The surface this antibody Fv covered on a transcriptional regulator from Demequina lutea ran from a helix with acidic side chains, across neighboring strands, to a loop rich in lysine and arginine. The heavy chain lay mostly over the acidic side and the light chain over the basic side. All structures and binding effects here came from computer prediction, not laboratory measurement.

Target sequence: MGILTVTHQARRADFTYLRDALGLTAGNLSQHLTVLEDAGLITVEKGYEGKRARTWVQLTRDGKQALRDEIATLKSLIGTIDGA

Starting Fv: VH: EVQLEESGGGLVTPGGSLRLSCAASGYSIRNFSLSWVRQTPEKRLEWVAFINSDGSTKSYPDTVKGRFTISRDDAKNTLYLQMSSLQSEDTAMYYCTRELMGAMGYWGRGTTLTVSS VL: QAVVTQESALTTSPGETVTLTCRSSTGADLRDYHVNWVQEKPDHLFTGLIGAELSRLAGVPVRFSGSLIGGKAALTITGAQTEDEAIYFCALSHRNRYVFGGGTKLTVL

Computed backbone of the complex, before any changes:
């Protein structure tokens, strides 16, 4: 959840940015990214900032849809509580 | 249980052509970068082709550029390597790989190409 | 073309810590490259171990770790086990091109 939101807001986020923004260890972040990548919700691309190698993360179309679906579910749940 | 299965290897004479296939099962190849890597009889690994997730970028080492073409068919969940002008130094076990976290995370079991007169 | 250099062979014992190294023959700073590590076991069984940001890939035991020291890449096995006997390749990636090292044969006795 947090990874999809932060990556979407940044359009494309490097690994270090995500780690720091989410307060995760590198190992925990890598585990989560692996699950999201295997599910087809993100792409992980090798890139560069200047000369230095950087790892870039971006949402796929399915990743954007998954984020939208979760938001819609939360809104519906809130509406049900209010109607009670 | 990601599984990659190469096929299409065999014996070819110098100058010949062959197409290798790599069928994926247990997951879709959509949104993943893929590569072909070969292991020579001397046990060296040599990267021979790369294709990115949407097929817009392909790259090759100079040793095979112009002779090898990588392609993907995401609907068939299959990666291909079209090889032409084959020479004895192309003799190797050929593997397909799927990237995971920017690395060659998943590998097939390989298919053997022998180029011999 | 850059040559990637690894130890040809190393011997260790169960429970020991062993470090395999990977460097460019030209002395290039490997922070400019994407470094990954691959394990080959008998019957042509290849598995990725270390990927982006030198992190362990999914399913890789915690005893494996990747690092960069002085512009060289290192793979450390903390508490080696007999099943770790294998050939270990490092690979450098730059602009979607890859170069492999010659591989290190690790023997665990």
């Amino acid at each position: 959840m947090g990874i999809l939101t932060v990556t979407h807001q940044a359009r494309r986020a490097d690994f270090t940015y995500l780690r720091d923004a989410l307060g995760l260890t590198a190992g925990n972040l890598s585990q989560h990214l692996t699950v999201l990548e295997d599910a087809g919700l993100i792409t992980v691309e090798k890139g560069y900032e200047g000369k230095r190698a950087r790892t870039w993360v971006q949402l796929t179309r399915d990743g954007k849809q998954a984020l939208r679906d979760e938001i819609a579910t939360l809104k519906s749940l809130i509406g049900t509580i209010d109607g009670a | 249980e990601v599984q990659l299965e190469e096929s299409g290897g065999g014996l070819v004479t110098p100058g010949g052509s062959l197409r290798l296939s790599c069928a994926a099962s247990g997951y879709s190849i959509r949104n993943f970068s893929l590569s072909w890597v070969r292991q020579t009889p001397e046990k060296r690994l040599e990267w021979v082709a790369f294709i990115n997730s949407d097929g817009s970028t392909k790259s090759y080492p100079d040793t095979v550029k112009g002779r090898f073409t990588i392609s993907r068919d995401d609907a068939k969940n299959t990666l291909y390597l079209q090889m032409s002008s084959l020479q004895s130094e192309d003799t190797a076990m050929y593997y397909c790989t799927r990237e995971l976290m920017g690395a060659m995370g998943y590998w097939g079991r390989g298919t053997t190409l022998t180029v011999s007169s | 073309q850059a040559v990637v250099t690894q130890e040809s062979a190393l011997t260790t014992s169960p429970g020991e810590t062993v470090t395999l190294t990977c460097r460019s023959s030209t002395g290039a700073d490997l922070r400019d490259y994407h470094v990954n590590w691959v394990q080959e076991k008998p019957d042509h069984l290849f598995t990725g171990l270390i990927g982006a940001e030198l992190s362990r890939l999914a399913g890789v035991p915690v005893r494996f770790s990747g690092s960069l020291i002085g512009g060289k890449a290192a793979l450390t096995i903390t508490g080696a086990q007999t099943e770790d006997e294998a050939i270990y390749f490092c690979a450098l990636s730059h602009r979607n091109r890859y170069v492999f090292g010659g591989g290190t044969k690790l023997t665990v006795l």

Numbering is sequential along each chain, without an antibody numbering scheme. Binder residues are marked heavy or light, and unmarked residues belong to the target.

Trial 1 was heavy R30->S/light D32->E/light S93->E. Heavy R30 in CDR-H1 had no steady contact, light D32 in CDR-L1 formed salt bridges with K51 and R52, and light S93 in CDR-L3 rested against K46. Predicted affinity turned out about unchanged, so the starting Fv remained the best design so far. Light E93 gained a salt bridge to K46, while light E32 lost its bridges and light D29 lost its own to R52. Gain and loss may have cancelled.

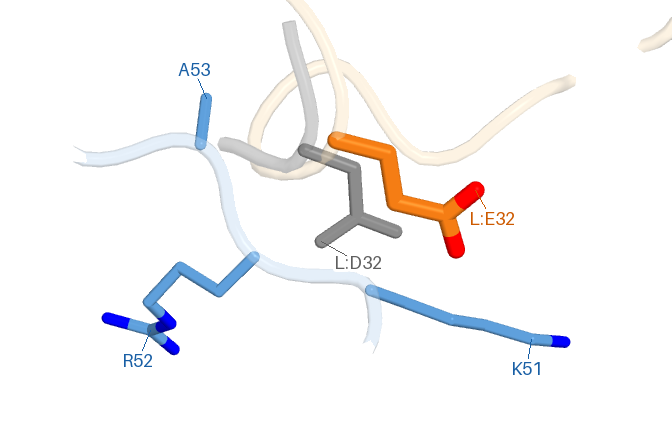
Light D32->E near target K51, R52 and A53, with the old side chain gray, the new one orange and target residues blue. The close-ups each come from a single predicted structure, whose polar contacts are dashed; only those that persist from model to model count as bonds in the text.

Trial 2 made heavy R98->N/heavy M101->I in CDR-H3. The arginine had paired with D38, and the methionine had nestled against F15, L33 and V44. Engineered into the best design so far, the pair loosened predicted binding. Isoleucine kept those hydrophobic contacts, but asparagine had no steady partner, and heavy G102 lost its backbone hydrogen bond to K46. Removing a positive charge from the acidic helix was the likelier cost.

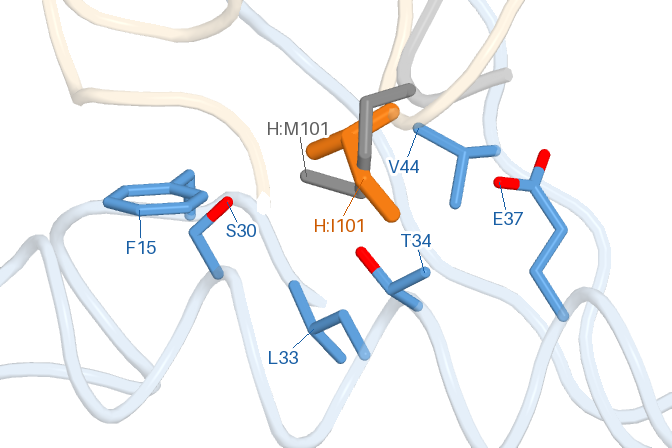
Heavy M101->I among target F15, S30, L33, T34, E37 and V44.

Trial 3 was heavy F32->D/light R31->T. The CDR-H1 phenylalanine had leaned on E37, while the CDR-L1 arginine lay against R52 despite their like charges and hydrogen-bonded to A53, backbone to backbone. Edited this way, the binder was predicted to bind less strongly. Heavy D32 found no steady partner, light T31 only grazed the target, and the salt bridges to R52 disappeared. An aspartate near E37 and D38 was plausibly repelled.

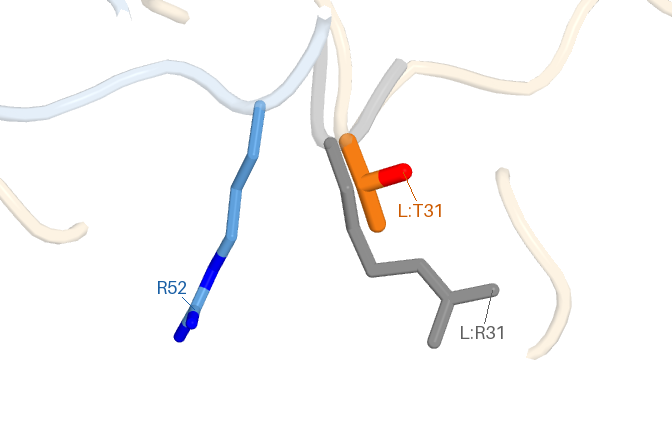
Light R31->T beside target R52.

Trial 4 combined heavy R30->S/heavy S33->D/light S93->E. Neither CDR-H1 residue had a steady contact, and light S93 touched K46. Once these changes were made, the modelled interaction was severely undermined, and the binder could not be placed reliably. Two of them had been tolerated in trial 1, so suspicion fell on heavy D33, which might have crowded acidic E45.

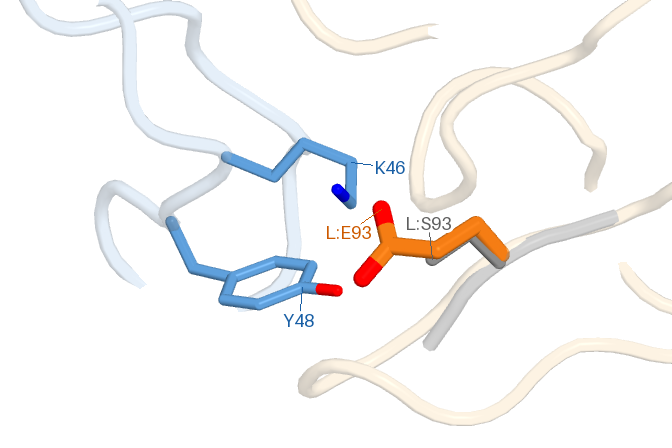
Light S93->E laid onto the earlier design's pose, with target K46 and Y48.

Trial 5 was heavy M101->T/light R31->Y/light R56->S, replacing the methionine against F15, L33 and V44, the arginine against R52, and a CDR-L2 arginine that brushed S30. This binder was expected to bind about as avidly as the best design so far, and was not kept. Threonine retained L33 and the backbone bond to E37, tyrosine lay along K51 and R52, and the serine's backbone bonded to S30. These contacts perhaps offset lost ones, including the R52 salt bridges.

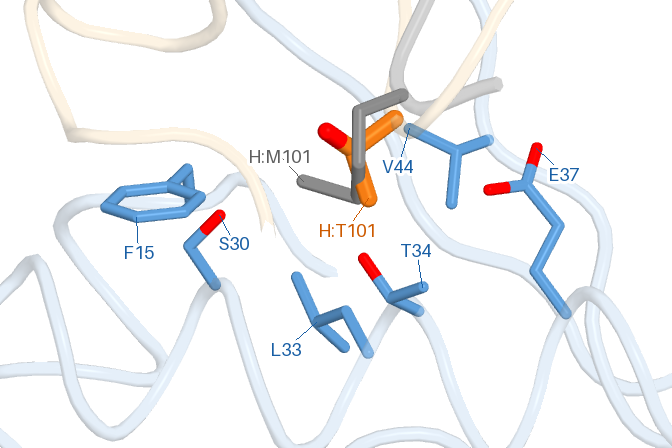
Heavy M101->T among target F15, S30, L33, T34, E37 and V44.

Trial 6 made light Y33->F/light R95->V. The CDR-L1 tyrosine had only skimmed A53, and the CDR-L3 arginine lay against Y48, bonding to it through its backbone. Computed affinity came out about the same, and neither change was kept. Both replacements reproduced the old contacts, suggesting that neither the hydroxyl nor the charge mattered much.

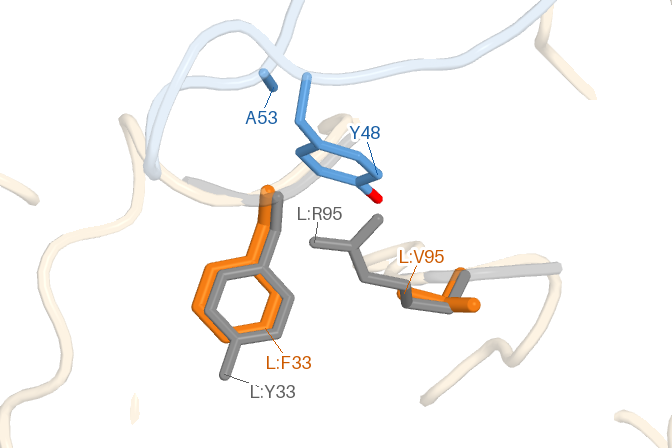
Light R95->V and light Y33->F with target Y48 and A53.

Trial 7 was heavy G102->Y/light R56->N. The CDR-H3 glycine had made a backbone hydrogen bond to K46, and light R56 hardly reached S30. Together they greatly loosened predicted binding, leaving no trustworthy pose. A large ring probably did not fit where glycine approached the strand, though the asparagine could have contributed.

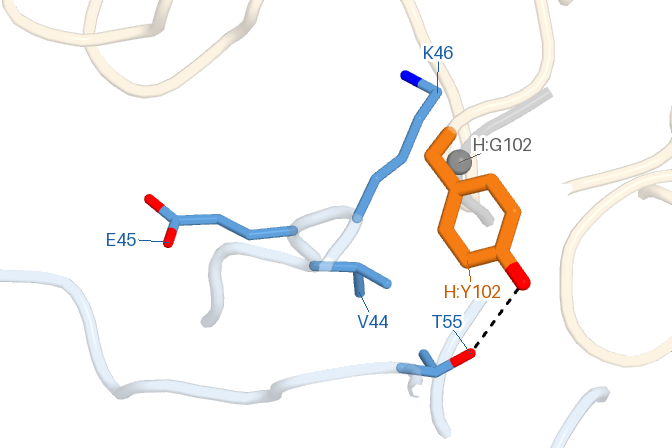
Heavy G102->Y near target V44, E45, K46 and T55.

Trial 8 combined heavy N31->D/light Y33->F/light S93->F, at residues that touched T60, skimmed A53 and rested on K46, respectively. The edited binder was predicted to bind about as strongly, so the starting Fv still stood. Heavy D31 additionally reached T43, and the phenylalanines kept the old contacts. Light position 93 apparently had room for an uncharged ring.

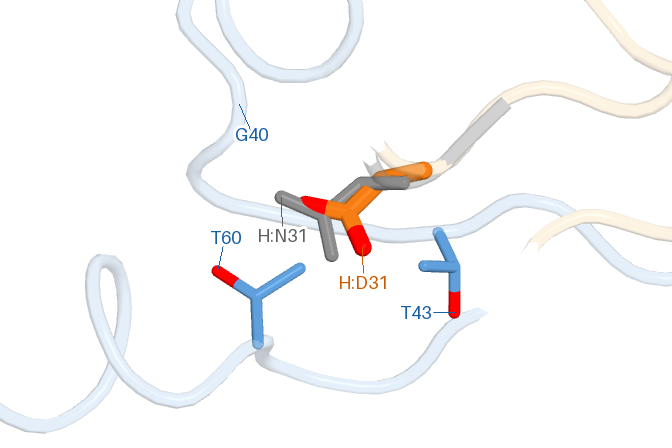
Heavy N31->D with target G40, T43 and T60.

Trial 9 was heavy L100->R/light Y98->H. The CDR-H3 leucine had sat against T34, and the CDR-L3 tyrosine had hydrogen-bonded to K46. With both changes made, the modelled interaction was strengthened, and this became the best design so far. Heavy R100 formed a salt bridge with D38, light H98 scarcely touched K46, and light S93 gained a backbone bond to Y48. Matching the acidic helix with more positive charge seemed the likeliest benefit, although neither change was tested alone.

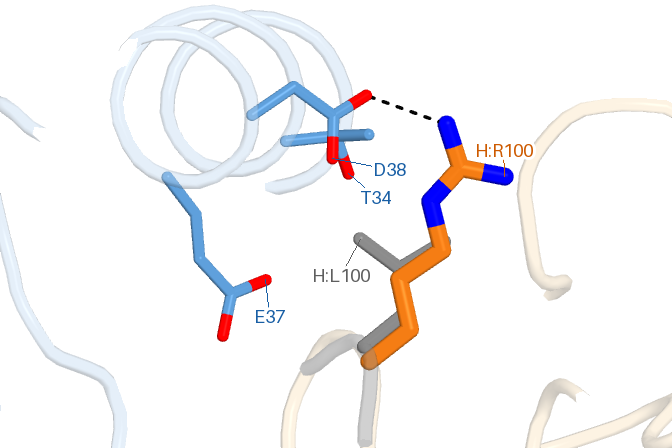
Heavy L100->R beside target T34, E37 and D38.

Trial 10 made light Y33->R/light R95->K on that new background. The tyrosine grazed A53, while the arginine contacted Y48 and bonded to the G50 backbone. The variant was expected to bind about as avidly as the best design so far, and was set aside. Light R33 remained peripheral, and light K95 kept only the backbone bond to Y48, which needs no particular side chain. Light H94 regained contact with that ring, possibly compensating.

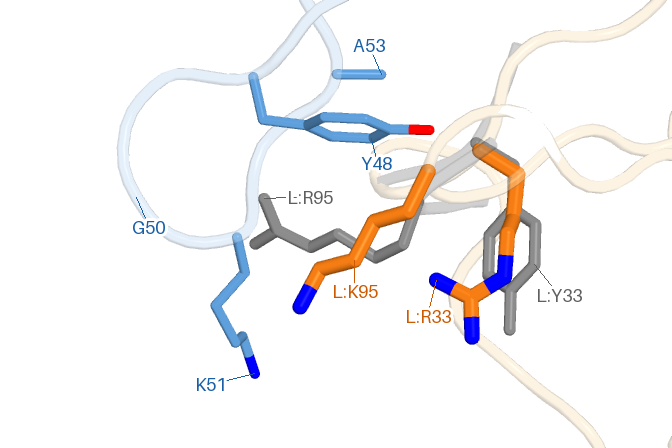
Light R95->K and light Y33->R near target Y48, G50, K51 and A53.

Trial 11 was heavy N31->R/heavy S33->A/heavy G102->S, at residues that touched T60, brushed E45 and bonded to K46, respectively. Predicted affinity turned out lower. Arginine reached T43 and serine added a bond to the K46 backbone, but alanine had no steady contact, and bonds from light H34 to R54 and light S93 to Y48 were lost. Even a small side chain at heavy 102 may have shifted the fit.

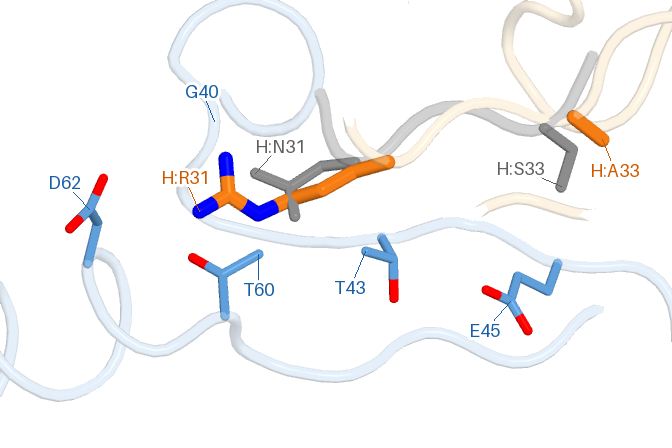
Heavy N31->R and heavy S33->A with target G40, T43, E45, T60 and D62.

Trial 12 combined heavy N31->Y/heavy R100->S/light S93->R, replacing the T60 contact, the new D38 salt bridge and a residue bonded to Y48. These changes loosened predicted binding sharply. Tyrosine gained a hydrogen bond to D62, but serine could not pair with D38. Light R93 pressed against K46, which lost its links to heavy E99 and heavy G102. Removing an attraction while bringing like charges together probably outweighed the tyrosine's gain.

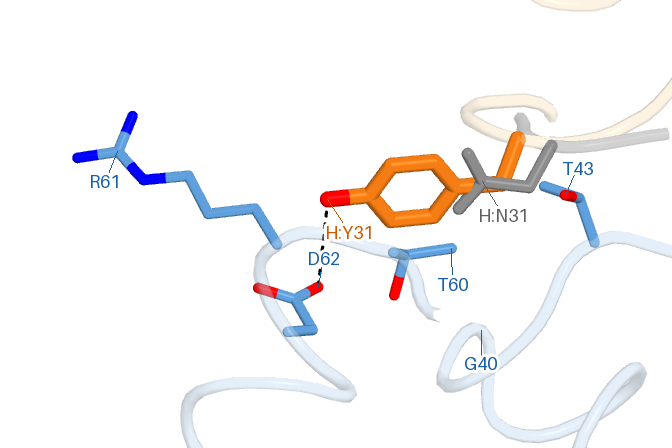
Heavy N31->Y near target G40, T43, T60, R61 and D62.

Trial 13 was heavy F32->Y/light H34->V. The phenylalanine leaned on E37, and the CDR-L1 histidine sat among K46, Y48, A53 and R54, bonding to the backbones of G47 and R54. So edited, the binder was predicted to bind less strongly. Tyrosine added bonds to the E37 and G40 backbones, but valine touched only K46. Losing the histidine's network was the likely cause, since valine has neither its reach nor its polar ring.

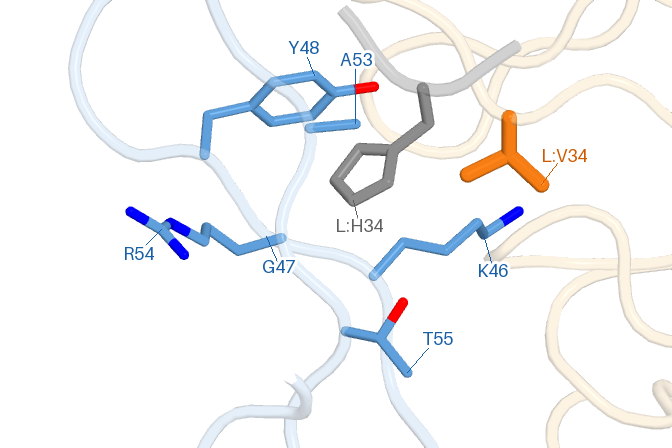
Light H34->V among target K46, G47, Y48, A53, R54 and T55.

Trial 14 made heavy F32->H/heavy S33->Y/light R56->M. The phenylalanine touched E37, while the serine and arginine only grazed E45 and S30, respectively. The modelled interaction was strengthened, and all three were carried into a new best design so far. Heavy H32 settled against D38, heavy Y33 covered T43 and E45, and light M56 stayed marginal. Nearby, heavy R30 gained a salt bridge to D62 and heavy N31 a bond to the G40 backbone. CDR-H1 seemed better seated as a whole, though no single change could be credited.

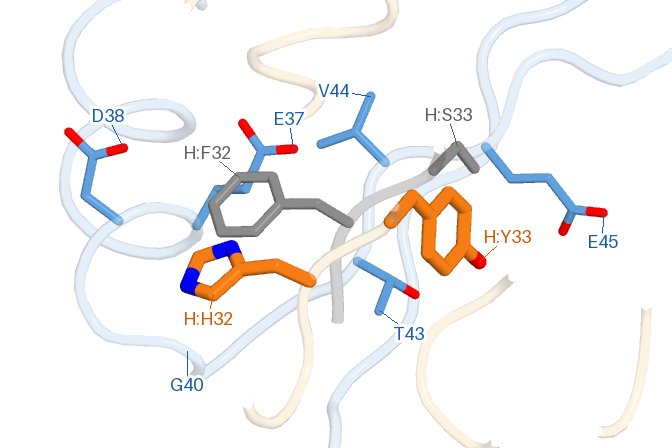
Heavy F32->H and heavy S33->Y with target E37, D38, G40, T43, V44 and E45.

Trial 15 was light E53->Q/light S93->G/light R95->L. The CDR-L2 glutamate lay against F15 and T55, the serine contacted K46 and Y48, and the arginine contacted Y48 and G50. This variant was expected to bind less avidly than the best design so far. Glutamine kept a hydrogen bond to T55 but fitted it less closely, glycine lost K46 and the bond to Y48, and leucine retained only its backbone bond. Several small losses probably added up.

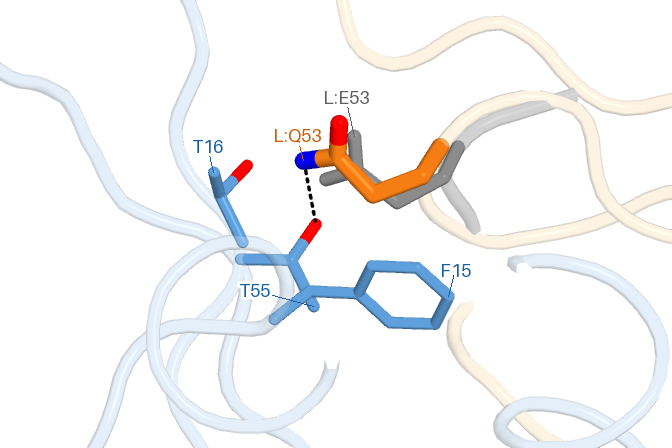
Light E53->Q near target F15, T16 and T55.

Trial 16 combined heavy R30->K/heavy N31->K/light S93->R. Heavy R30 paired with D62, heavy N31 bonded to G40 and D62, and light S93 touched K46 and Y48. Computed affinity turned out far lower, with no dependable pose to inspect. As in trial 12, arginine beside K46 was a suspect, and the lysines may also have disrupted the CDR-H1 bonds.

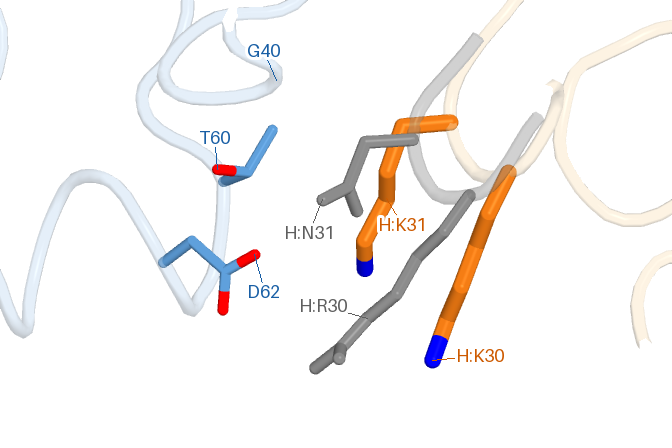
Heavy N31->K and heavy R30->K with target G40, T60 and D62.

Trial 17 was heavy H32->F/heavy Y33->D/heavy R100->L. The histidine and arginine both engaged D38, and the tyrosine covered T43 and E45. This set greatly loosened predicted binding, and no convincing complex emerged. Phenylalanine and leucine had both been in the starting Fv, so the aspartate near E45 was again the main suspect, likely compounded by the lost salt bridge.

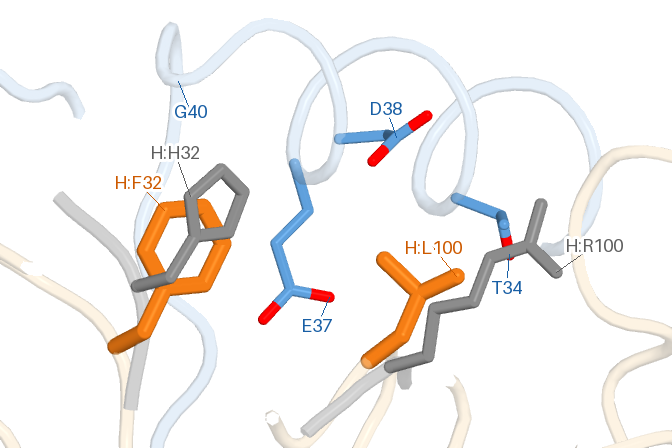
Heavy R100->L and heavy H32->F near target T34, E37, D38 and G40.

Trial 18 made heavy H32->N/heavy G102->E, replacing the histidine against D38 and the glycine bonded to K46. The edited binder was predicted to bind far less strongly. Glutamate did form a salt bridge with K46, but asparagine had no steady contact, and the heavy R30 bridge to D62 and heavy N31 contacts with G40 vanished. Losing the ring or filling the glycine's space may have unseated CDR-H1.

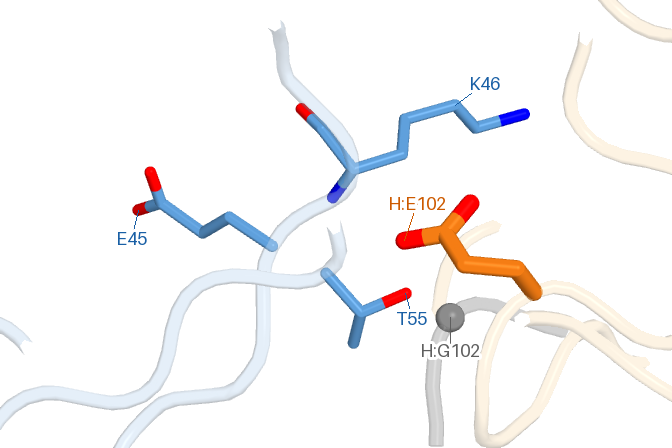
Heavy G102->E with target E45, K46 and T55.

The best design overall came from trial 14 and carried heavy F32->H/heavy S33->Y/heavy L100->R/light R56->M/light Y98->H. It was predicted to bind far better than the starting Fv, with a confidently modelled interface.

Final Fv: VH: EVQLEESGGGLVTPGGSLRLSCAASGYSIRNHYLSWVRQTPEKRLEWVAFINSDGSTKSYPDTVKGRFTISRDDAKNTLYLQMSSLQSEDTAMYYCTRERMGAMGYWGRGTTLTVSS VL: QAVVTQESALTTSPGETVTLTCRSSTGADLRDYHVNWVQEKPDHLFTGLIGAELSMLAGVPVRFSGSLIGGKAALTITGAQTEDEAIYFCALSHRNRHVFGGGTKLTVL

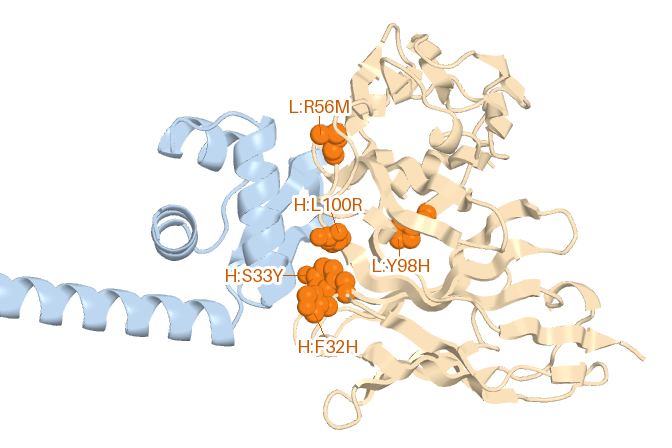
The final complex, with the target pale blue, the binder pale orange and side chains that differ from the start as orange spheres.

Since changes always came in groups, preferences at single positions remained inferences. On the acidic side, the predictions favored arginines at heavy 98 and 100 for D38, histidine at heavy 32, and tyrosine at heavy 33 over T43 and E45, with heavy R30 and heavy N31 reaching D62 and G40. In the middle, they favored heavy E99 opposite K46, glycine at heavy 102, and light H34 bonding to the target's backbone. Heavy M101 filled the patch by L33 and V44, though threonine was tolerated in one combination. Light E53 met F15 and T55, and light D29 and light D32 complemented the basic K51 and R52 region, while light 33 and 95 were more forgiving.

The predictions argued against aspartate at heavy 32 or 33, arginine at light 93, valine in place of light H34, giving up either arginine on D38, and every side chain tried at heavy 102, even one that made a salt bridge.